Nanobody substitutions at an interface with a sigma-70 region 4 domain-containing protein

The target is an RNA polymerase sigma-70 region 4 domain-containing protein from Acetobacterium, modelled with this sequence: MKTLKHQITQLDGQIFRNTQYRRHYQNRLAQIDGDTEATARRCQNRIDRLTDQIEADQHQVERLQARMIDLIEGLGDRRIQEILTRRYVGNESFETIAAAMHYDLRWVYRLHQQGLRLINPLEAA

The starting binder is a nanobody (VHH) with this sequence: EVQLLESGGGEVQPGGSLRLSCAASGFTFHIYSMSWYRQAPGKQREWVSTINLRGSTKYAESVKGRFTISRDNAKNTLYLQMSSLRAEDTAVYYCAKGKFFSRSLSIREEDYDYWGQGTLVTVKP

Folding the sequences together gives this model.
Amino acid sequence: MKTLKHQITQLDGQIFRNTQYRRHYQNRLAQIDGDTEATARRCQNRIDRLTDQIEADQHQVERLQARMIDLIEGLGDRRIQEILTRRYVGNESFETIAAAMHYDLRWVYRLHQQGLRLINPLEAA
Amino acid sequence: EVQLLESGGGEVQPGGSLRLSCAASGFTFHIYSMSWYRQAPGKQREWVSTINLRGSTKYAESVKGRFTISRDNAKNTLYLQMSSLRAEDTAVYYCAKGKFFSRSLSIREEDYDYWGQGTLVTVKP
Repeated sequence: MKTLKHQITQLDGQIFRNTQYRRHYQNRLAQIDGDTEATARRCQNRIDRLTDQIEADQHQVERLQARMIDLIEGLGDRRIQEILTRRYVGNESFETIAAAMHYDLRWVYRLHQQGLRLINPLEAA
Repeated sequence: EVQLLESGGGEVQPGGSLRLSCAASGFTFHIYSMSWYRQAPGKQREWVSTINLRGSTKYAESVKGRFTISRDNAKNTLYLQMSSLRAEDTAVYYCAKGKFFSRSLSIREEDYDYWGQGTLVTVKP
């Protein structure tokens, strides 16, 4: 579970940075004047490569999110399913989870740890 | 707290199109199933369409091929694109938030815990 979440976070950071790089080259391309065809071609090539990389990373995020949801749905305990979904898909704090489910916080932590022990071997497989 | 606000309703001629929006707040939008329901004057509320957290969709037989449900998780907004509108589509359209757990595409009203106030769609003769 935590490994899939970490991979998604890394990809989101890459998408953000590459989107900023693409905006930079798009702005630079819009400001090119005069006889600069070679410079414009290099900017466009960088824009195209960044676009392809962003799209590939977005597709990978979608695959990892789908795998995370499938792993959680494969568990047999609905309490654990809800806790893991709220935590890792919904990004809710444990305090918010406990309040929403009407559990005390210790029980949420215990079920969460039980859920990780069930999921982590499956994720590695 | 949880708020659902529908918009985009209005008058349209037969065969026309409208896009309904539902702005959501007060909950973690992207982990919940969302539905559209509608209620014509003097009739019981009926299910129109559902979309789950994985983006899978289901439609009432009366609207298949004409309506498209979608969601934008970044904007916390649910959409219903309606085309080929008919007089029988005249109704107040309601946005509904599903209870947590639903990987299924439920059409039962008891599986939805919060409802908007509705937006009126009128298809003129």

The site comprises helical target residues, among them I69, D70, E73, E82, T85, R86, V89 and G90, and the loop residue E92. The binder's CDR1 lies against the stretch from T85 to E92, CDR2 meets I69, D70 and E73, and CDR3 reaches E73, R78, E82 and T85. Numbering is sequential along each chain and follows no antibody scheme. All structures and effects described here are predictions rather than measurements, and real binding may differ. Each mutant is made from and compared with the reference, the best design up to that point.

The first mutant substitutes I to T at position 31 in CDR1, where the isoleucine rests against target T85, R86, V89 and G90. Predicted affinity decreases, and the starting design remains the reference. The mutant cannot be placed reliably on the target, but a smaller, more polar side chain probably covers this patch less well.

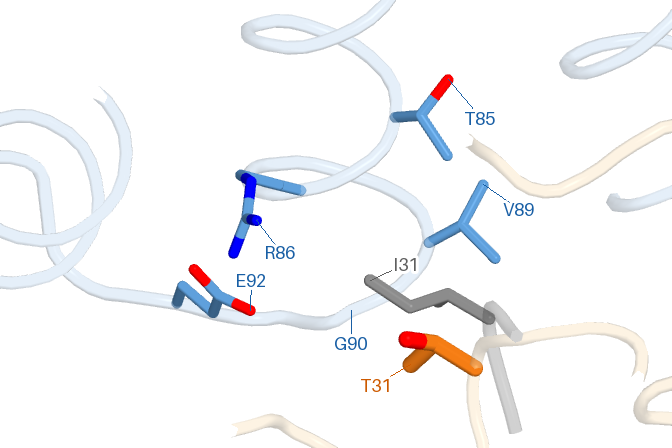
I to T at binder position 31, with the old side chain in gray, the new one in orange, and target T85, R86, V89, G90 and E92 in blue. Here and below, any dashes link polar atoms that lie close in one sampled model; the text counts only contacts that most of the models share.

In CDR3, F to K at position 100 replaces a ring that lies against target E82 and T85. This mutant is predicted to bind worse. No dependable arrangement of the complex emerges. Lysine could in principle pair with E82, but that apparently does not make up for the lost aromatic surface.

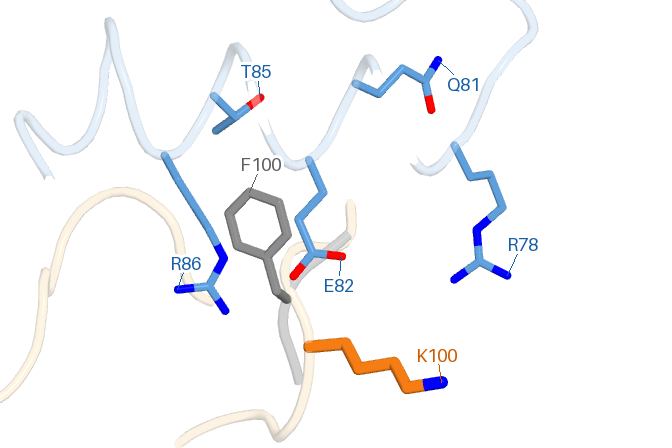
F to K at binder position 100, with target R78, E82, T85 and R86.

R to Y at position 54 in CDR2 removes an arginine that touches target I69 and forms salt bridges with D70 and E73. Predicted binding is weaker. The tyrosine's contacts are uncertain, although its rigid, neutral ring may fit poorly where a flexible cation meets two acidic side chains.

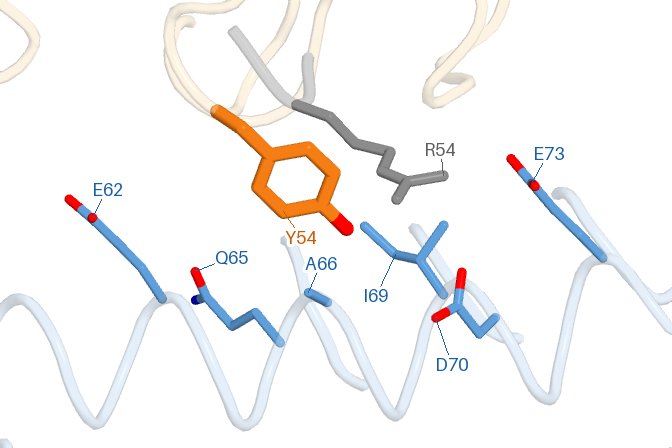
R to Y at binder position 54, with target A66, I69, D70 and E73.

I to L at position 31 exchanges the side chain on target T85, R86, V89 and G90 for its isomer. Predicted affinity falls, and the binder has no well-defined placement. Since leucine has the same size and similar hydrophobicity, the patch seems to be sensitive to where the side chain branches.

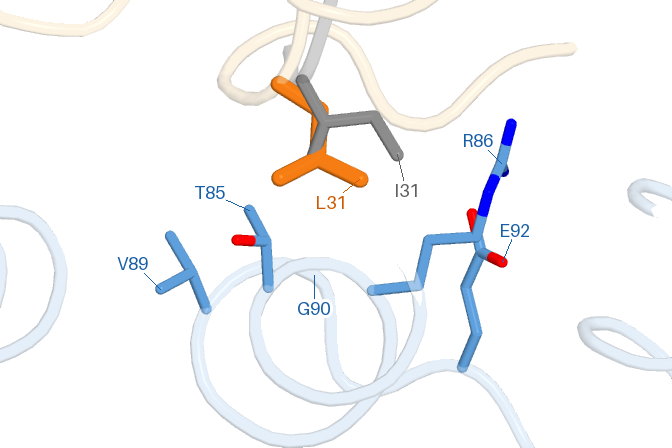
I to L at binder position 31, beside target T85, R86, V89 and G90.

R to I at position 54 puts an aliphatic residue in place of the arginine that contacts target I69, D70 and E73. Predicted binding is essentially unchanged, and the substitution is not carried forward. I54 keeps the contact with I69 but cannot form salt bridges, while binder R103 gains a contact with I69 and a salt bridge to D70. The retained packing and this second arginine may together offset the loss.

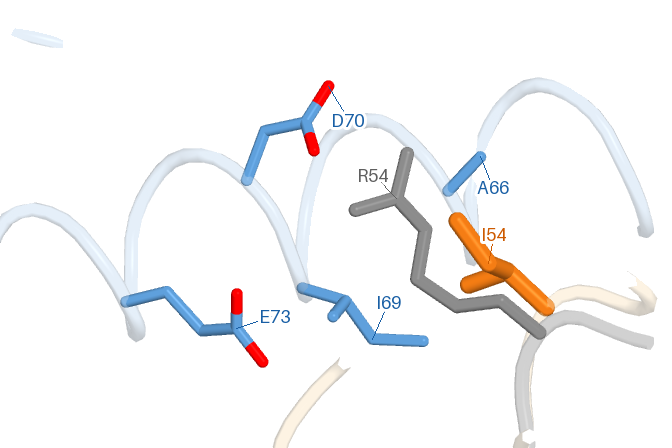
R to I at binder position 54, with target A66, I69, D70 and E73.

R to G at position 103 in CDR3 removes a side chain that lies against target E73 and forms a salt bridge with it. Predicted affinity increases, and this mutant becomes the reference. G103 only grazes E73, so the contacts do not explain the gain. Glycine may let the loop settle more comfortably, or it may relieve competition with binder R54 for the same glutamate.

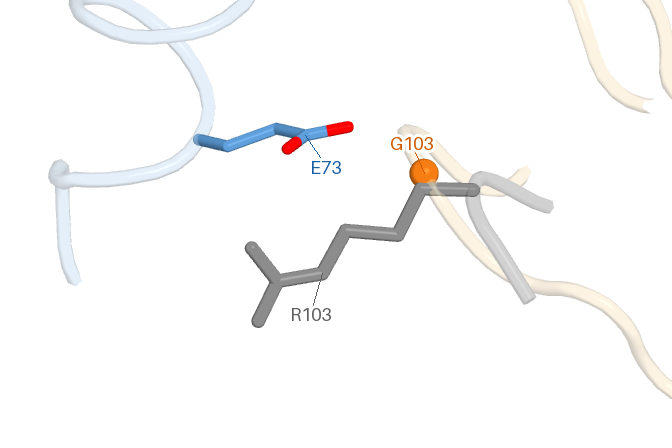
R to G at binder position 103, next to target E73.

With G103 in place, F to R at position 100 alters a residue that contacts target E82 and T85 and makes a backbone hydrogen bond to R78. The mutant is predicted to bind much worse, and its position on the target is unresolved. As with lysine, a flexible cation appears to be a poor replacement for the ring despite the nearby glutamate.

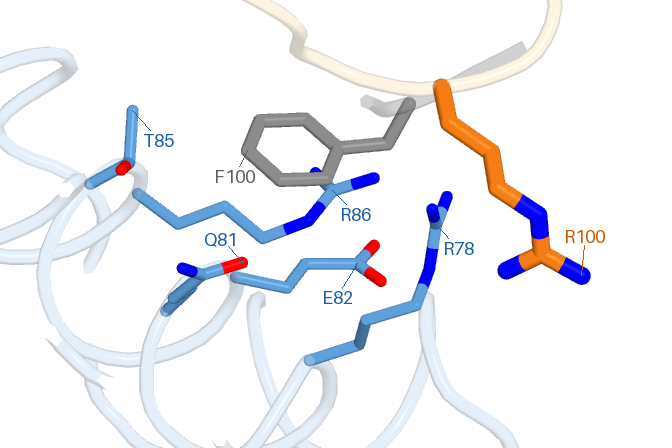
F to R at binder position 100, with target R78, E82, T85 and R86.

R to Y at position 54 is next made in the G103 reference, where the arginine lies against target I69 and D70 and pairs with D70 and E73. Predicted affinity decreases sharply. There is no reliable complex to inspect. One plausible reading is that tyrosine again fits poorly, and that the binder now has no R103 to engage the acidic pair.

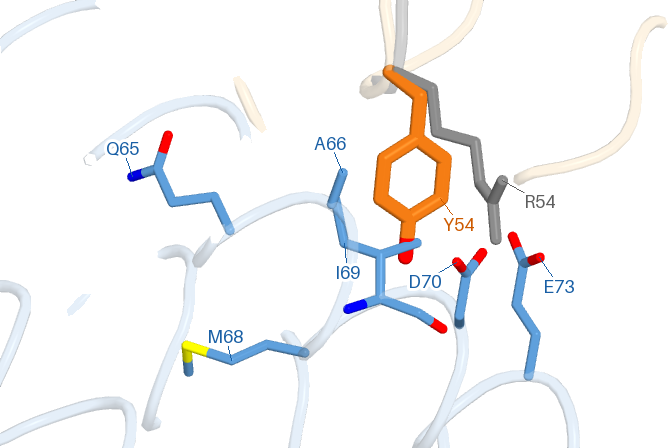
R to Y at binder position 54, laid onto the earlier design's pose, with target I69, D70 and E73.

L to F at position 53 enlarges the CDR2 side chain that touches target I69. Predicted binding is far weaker, with no trustworthy placement of the binder. Both residues are hydrophobic, so the likely difficulty is the bulk or flat shape of the ring against the helix.

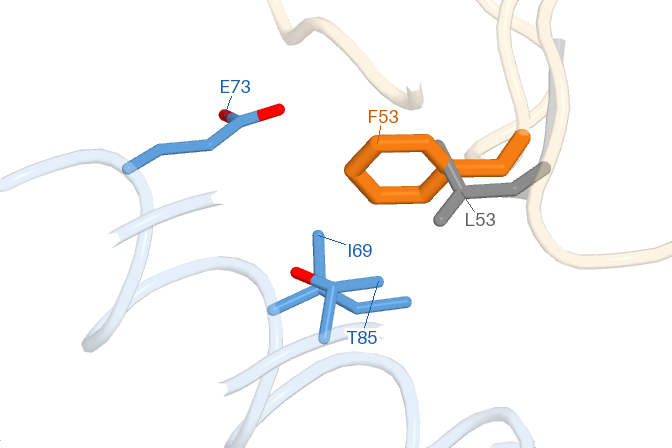
L to F at binder position 53, with target I69, E73 and T85.

In CDR1, H to R at position 30 replaces a histidine that rests on target V89 and hydrogen bonds to its backbone. This mutant is predicted to bind better and becomes the reference, now carrying R30 and G103. R30 still lies against V89, but its hydrogen bond goes to target Q65. The longer side chain probably helps by reaching another helix while preserving the nonpolar contact.

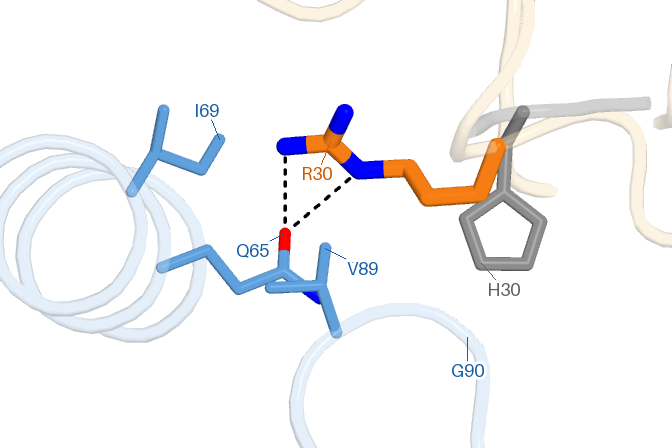
H to R at binder position 30, with target Q65, I69, V89 and G90.

In this reference, F to R at position 100 removes a ring that contacts target E82, T85 and R86. A large decrease in predicted affinity follows. The binder adopts a different pose, in which R100 forms a salt bridge with target D12, touches V61 and Q65, and hydrogen bonds to Q65. These contacts come with a displaced binder, which suggests that the phenylalanine helps hold the original arrangement.

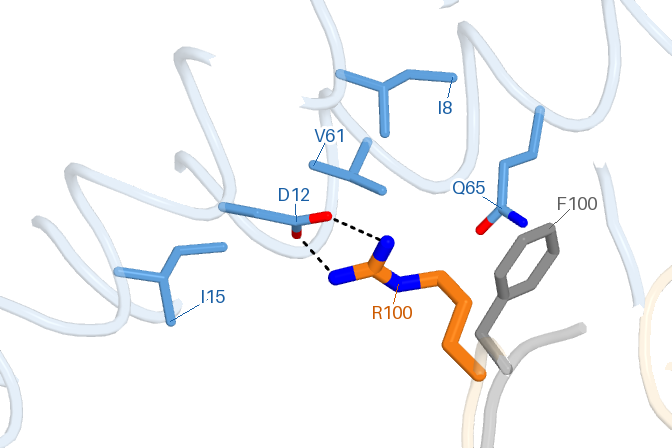
F to R at binder position 100, with the old binder laid onto the mutant's pose near target D12, V61 and Q65.

T to F at position 28 changes a CDR1 residue that sits against target G90 and E92 and hydrogen bonds to E92. Predicted binding is much weaker. The new contacts cannot be assigned, but phenylalanine lacks the hydroxyl for that bond and may be too large for so close an approach to the target.

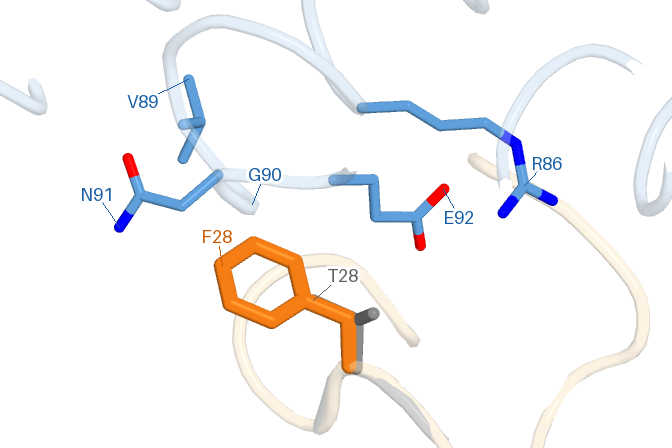
T to F at binder position 28, laid onto the earlier design's pose, with target G90, N91 and E92.

R to F at position 30 replaces the arginine that bonds to target Q65 and touches V89. The mutant is predicted to bind far worse and finds no convincing pose. Histidine and arginine each make a hydrogen bond from this position, so a purely hydrophobic contact with V89 is probably insufficient.

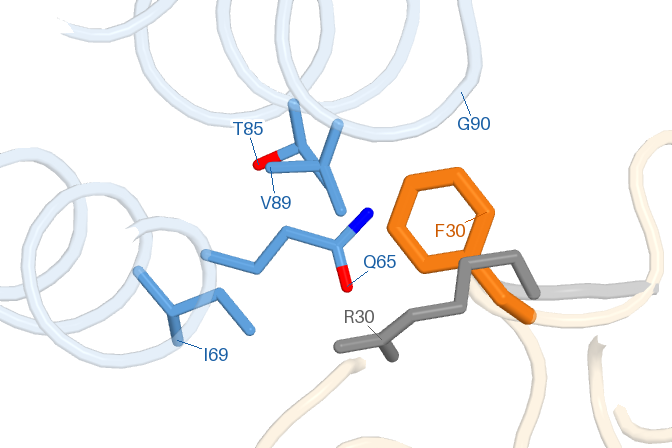
R to F at binder position 30, laid onto the earlier design's pose, with target Q65, I69 and V89.

I to A at position 31 shortens to a methyl group the side chain that covers target T85, R86 and V89. Predicted affinity drops steeply, and the binder's placement becomes uncertain. Together with the threonine and leucine mutants, this suggests that the patch needs both the nonpolar volume and the shape of isoleucine.

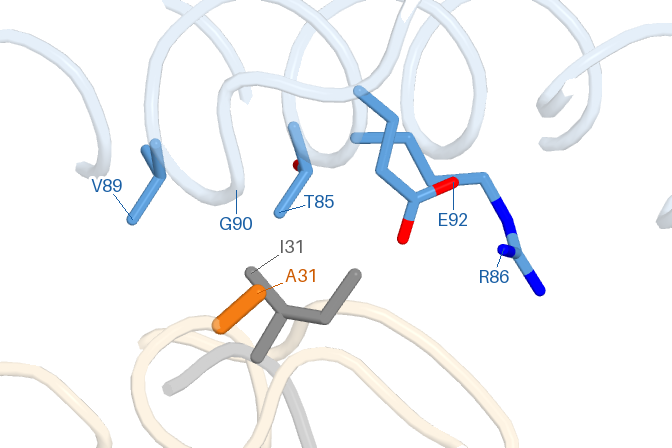
I to A at binder position 31, with target T85, R86, V89 and G90.

F to V at position 100 puts a small branched residue in place of the ring on target E82, T85 and R86. Binding is predicted to be weaker. V100 makes no consistent contact with the target, probably because it is too short to reach the surface that phenylalanine covers.

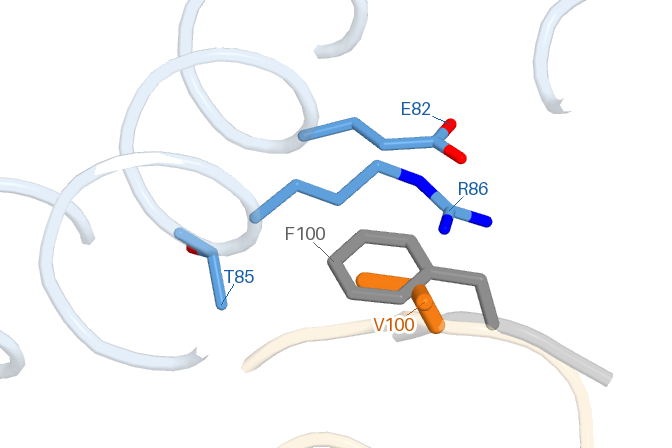
F to V at binder position 100, with target E82, T85 and R86.

L to V at position 53 shortens the side chain resting on target I69. Predicted affinity decreases, so the reference is retained. V53 only brushes I69 and E73. In CDR3, binder F101 gains contacts with target E82 and T85 while F100 loses its contact with T85. With valine apparently too short and phenylalanine too bulky, leucine seems to match the available space.

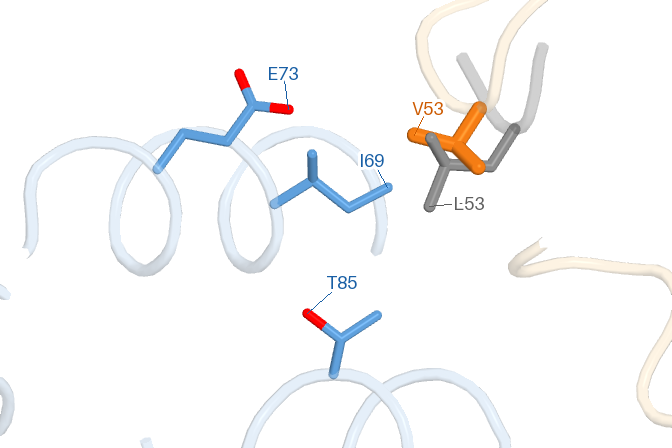
L to V at binder position 53, with target I69, E73 and T85.

The best design overall combines H to R at position 30 with R to G at position 103. It is predicted to bind far better than the starting design, and its modelled interface is of moderate confidence.

Its sequence is: EVQLLESGGGEVQPGGSLRLSCAASGFTFRIYSMSWYRQAPGKQREWVSTINLRGSTKYAESVKGRFTISRDNAKNTLYLQMSSLRAEDTAVYYCAKGKFFSGSLSIREEDYDYWGQGTLVTVKP

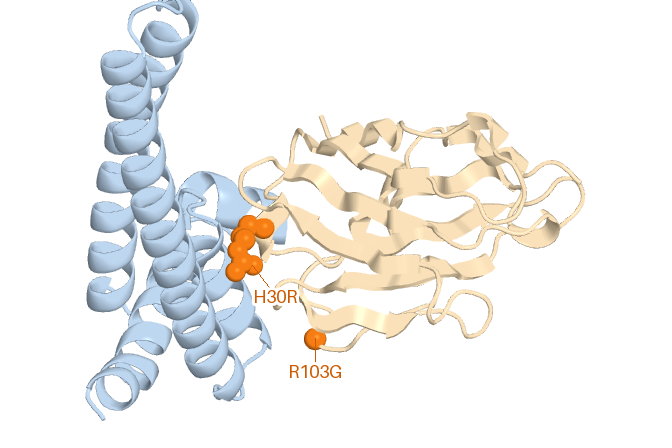
The whole final complex, with the target in pale blue, the binder in pale orange, and the substitutions at positions 30 and 103 marked by orange spheres.

The predictions favor a binder with three closely fitted hydrophobic side chains: isoleucine at position 31 on target T85, R86 and V89, leucine at 53 on I69, and phenylalanine at 100 on E82, T85 and R86. Polar contacts surround them. A small hydrogen-bonding residue, threonine, suits position 28 beside target E92, and arginine at 30 spans V89 and Q65. Binder Y32 hydrogen bonds to target R86, although no mutant tests its importance. Arginine at 54 pairs with target D70 and E73, and isoleucine is a comparable alternative there, tested only with binder R103 present. At 103 itself, glycine is favored over arginine despite the lost salt bridge.

The predictions disfavor bulky aromatic replacements at binder positions 28, 30, 53 and 54, smaller side chains at 31, 53 and 100, and altered branching at 31. They also disfavor a positive charge at 100, where the target appears to prefer an aromatic surface even beside a glutamate.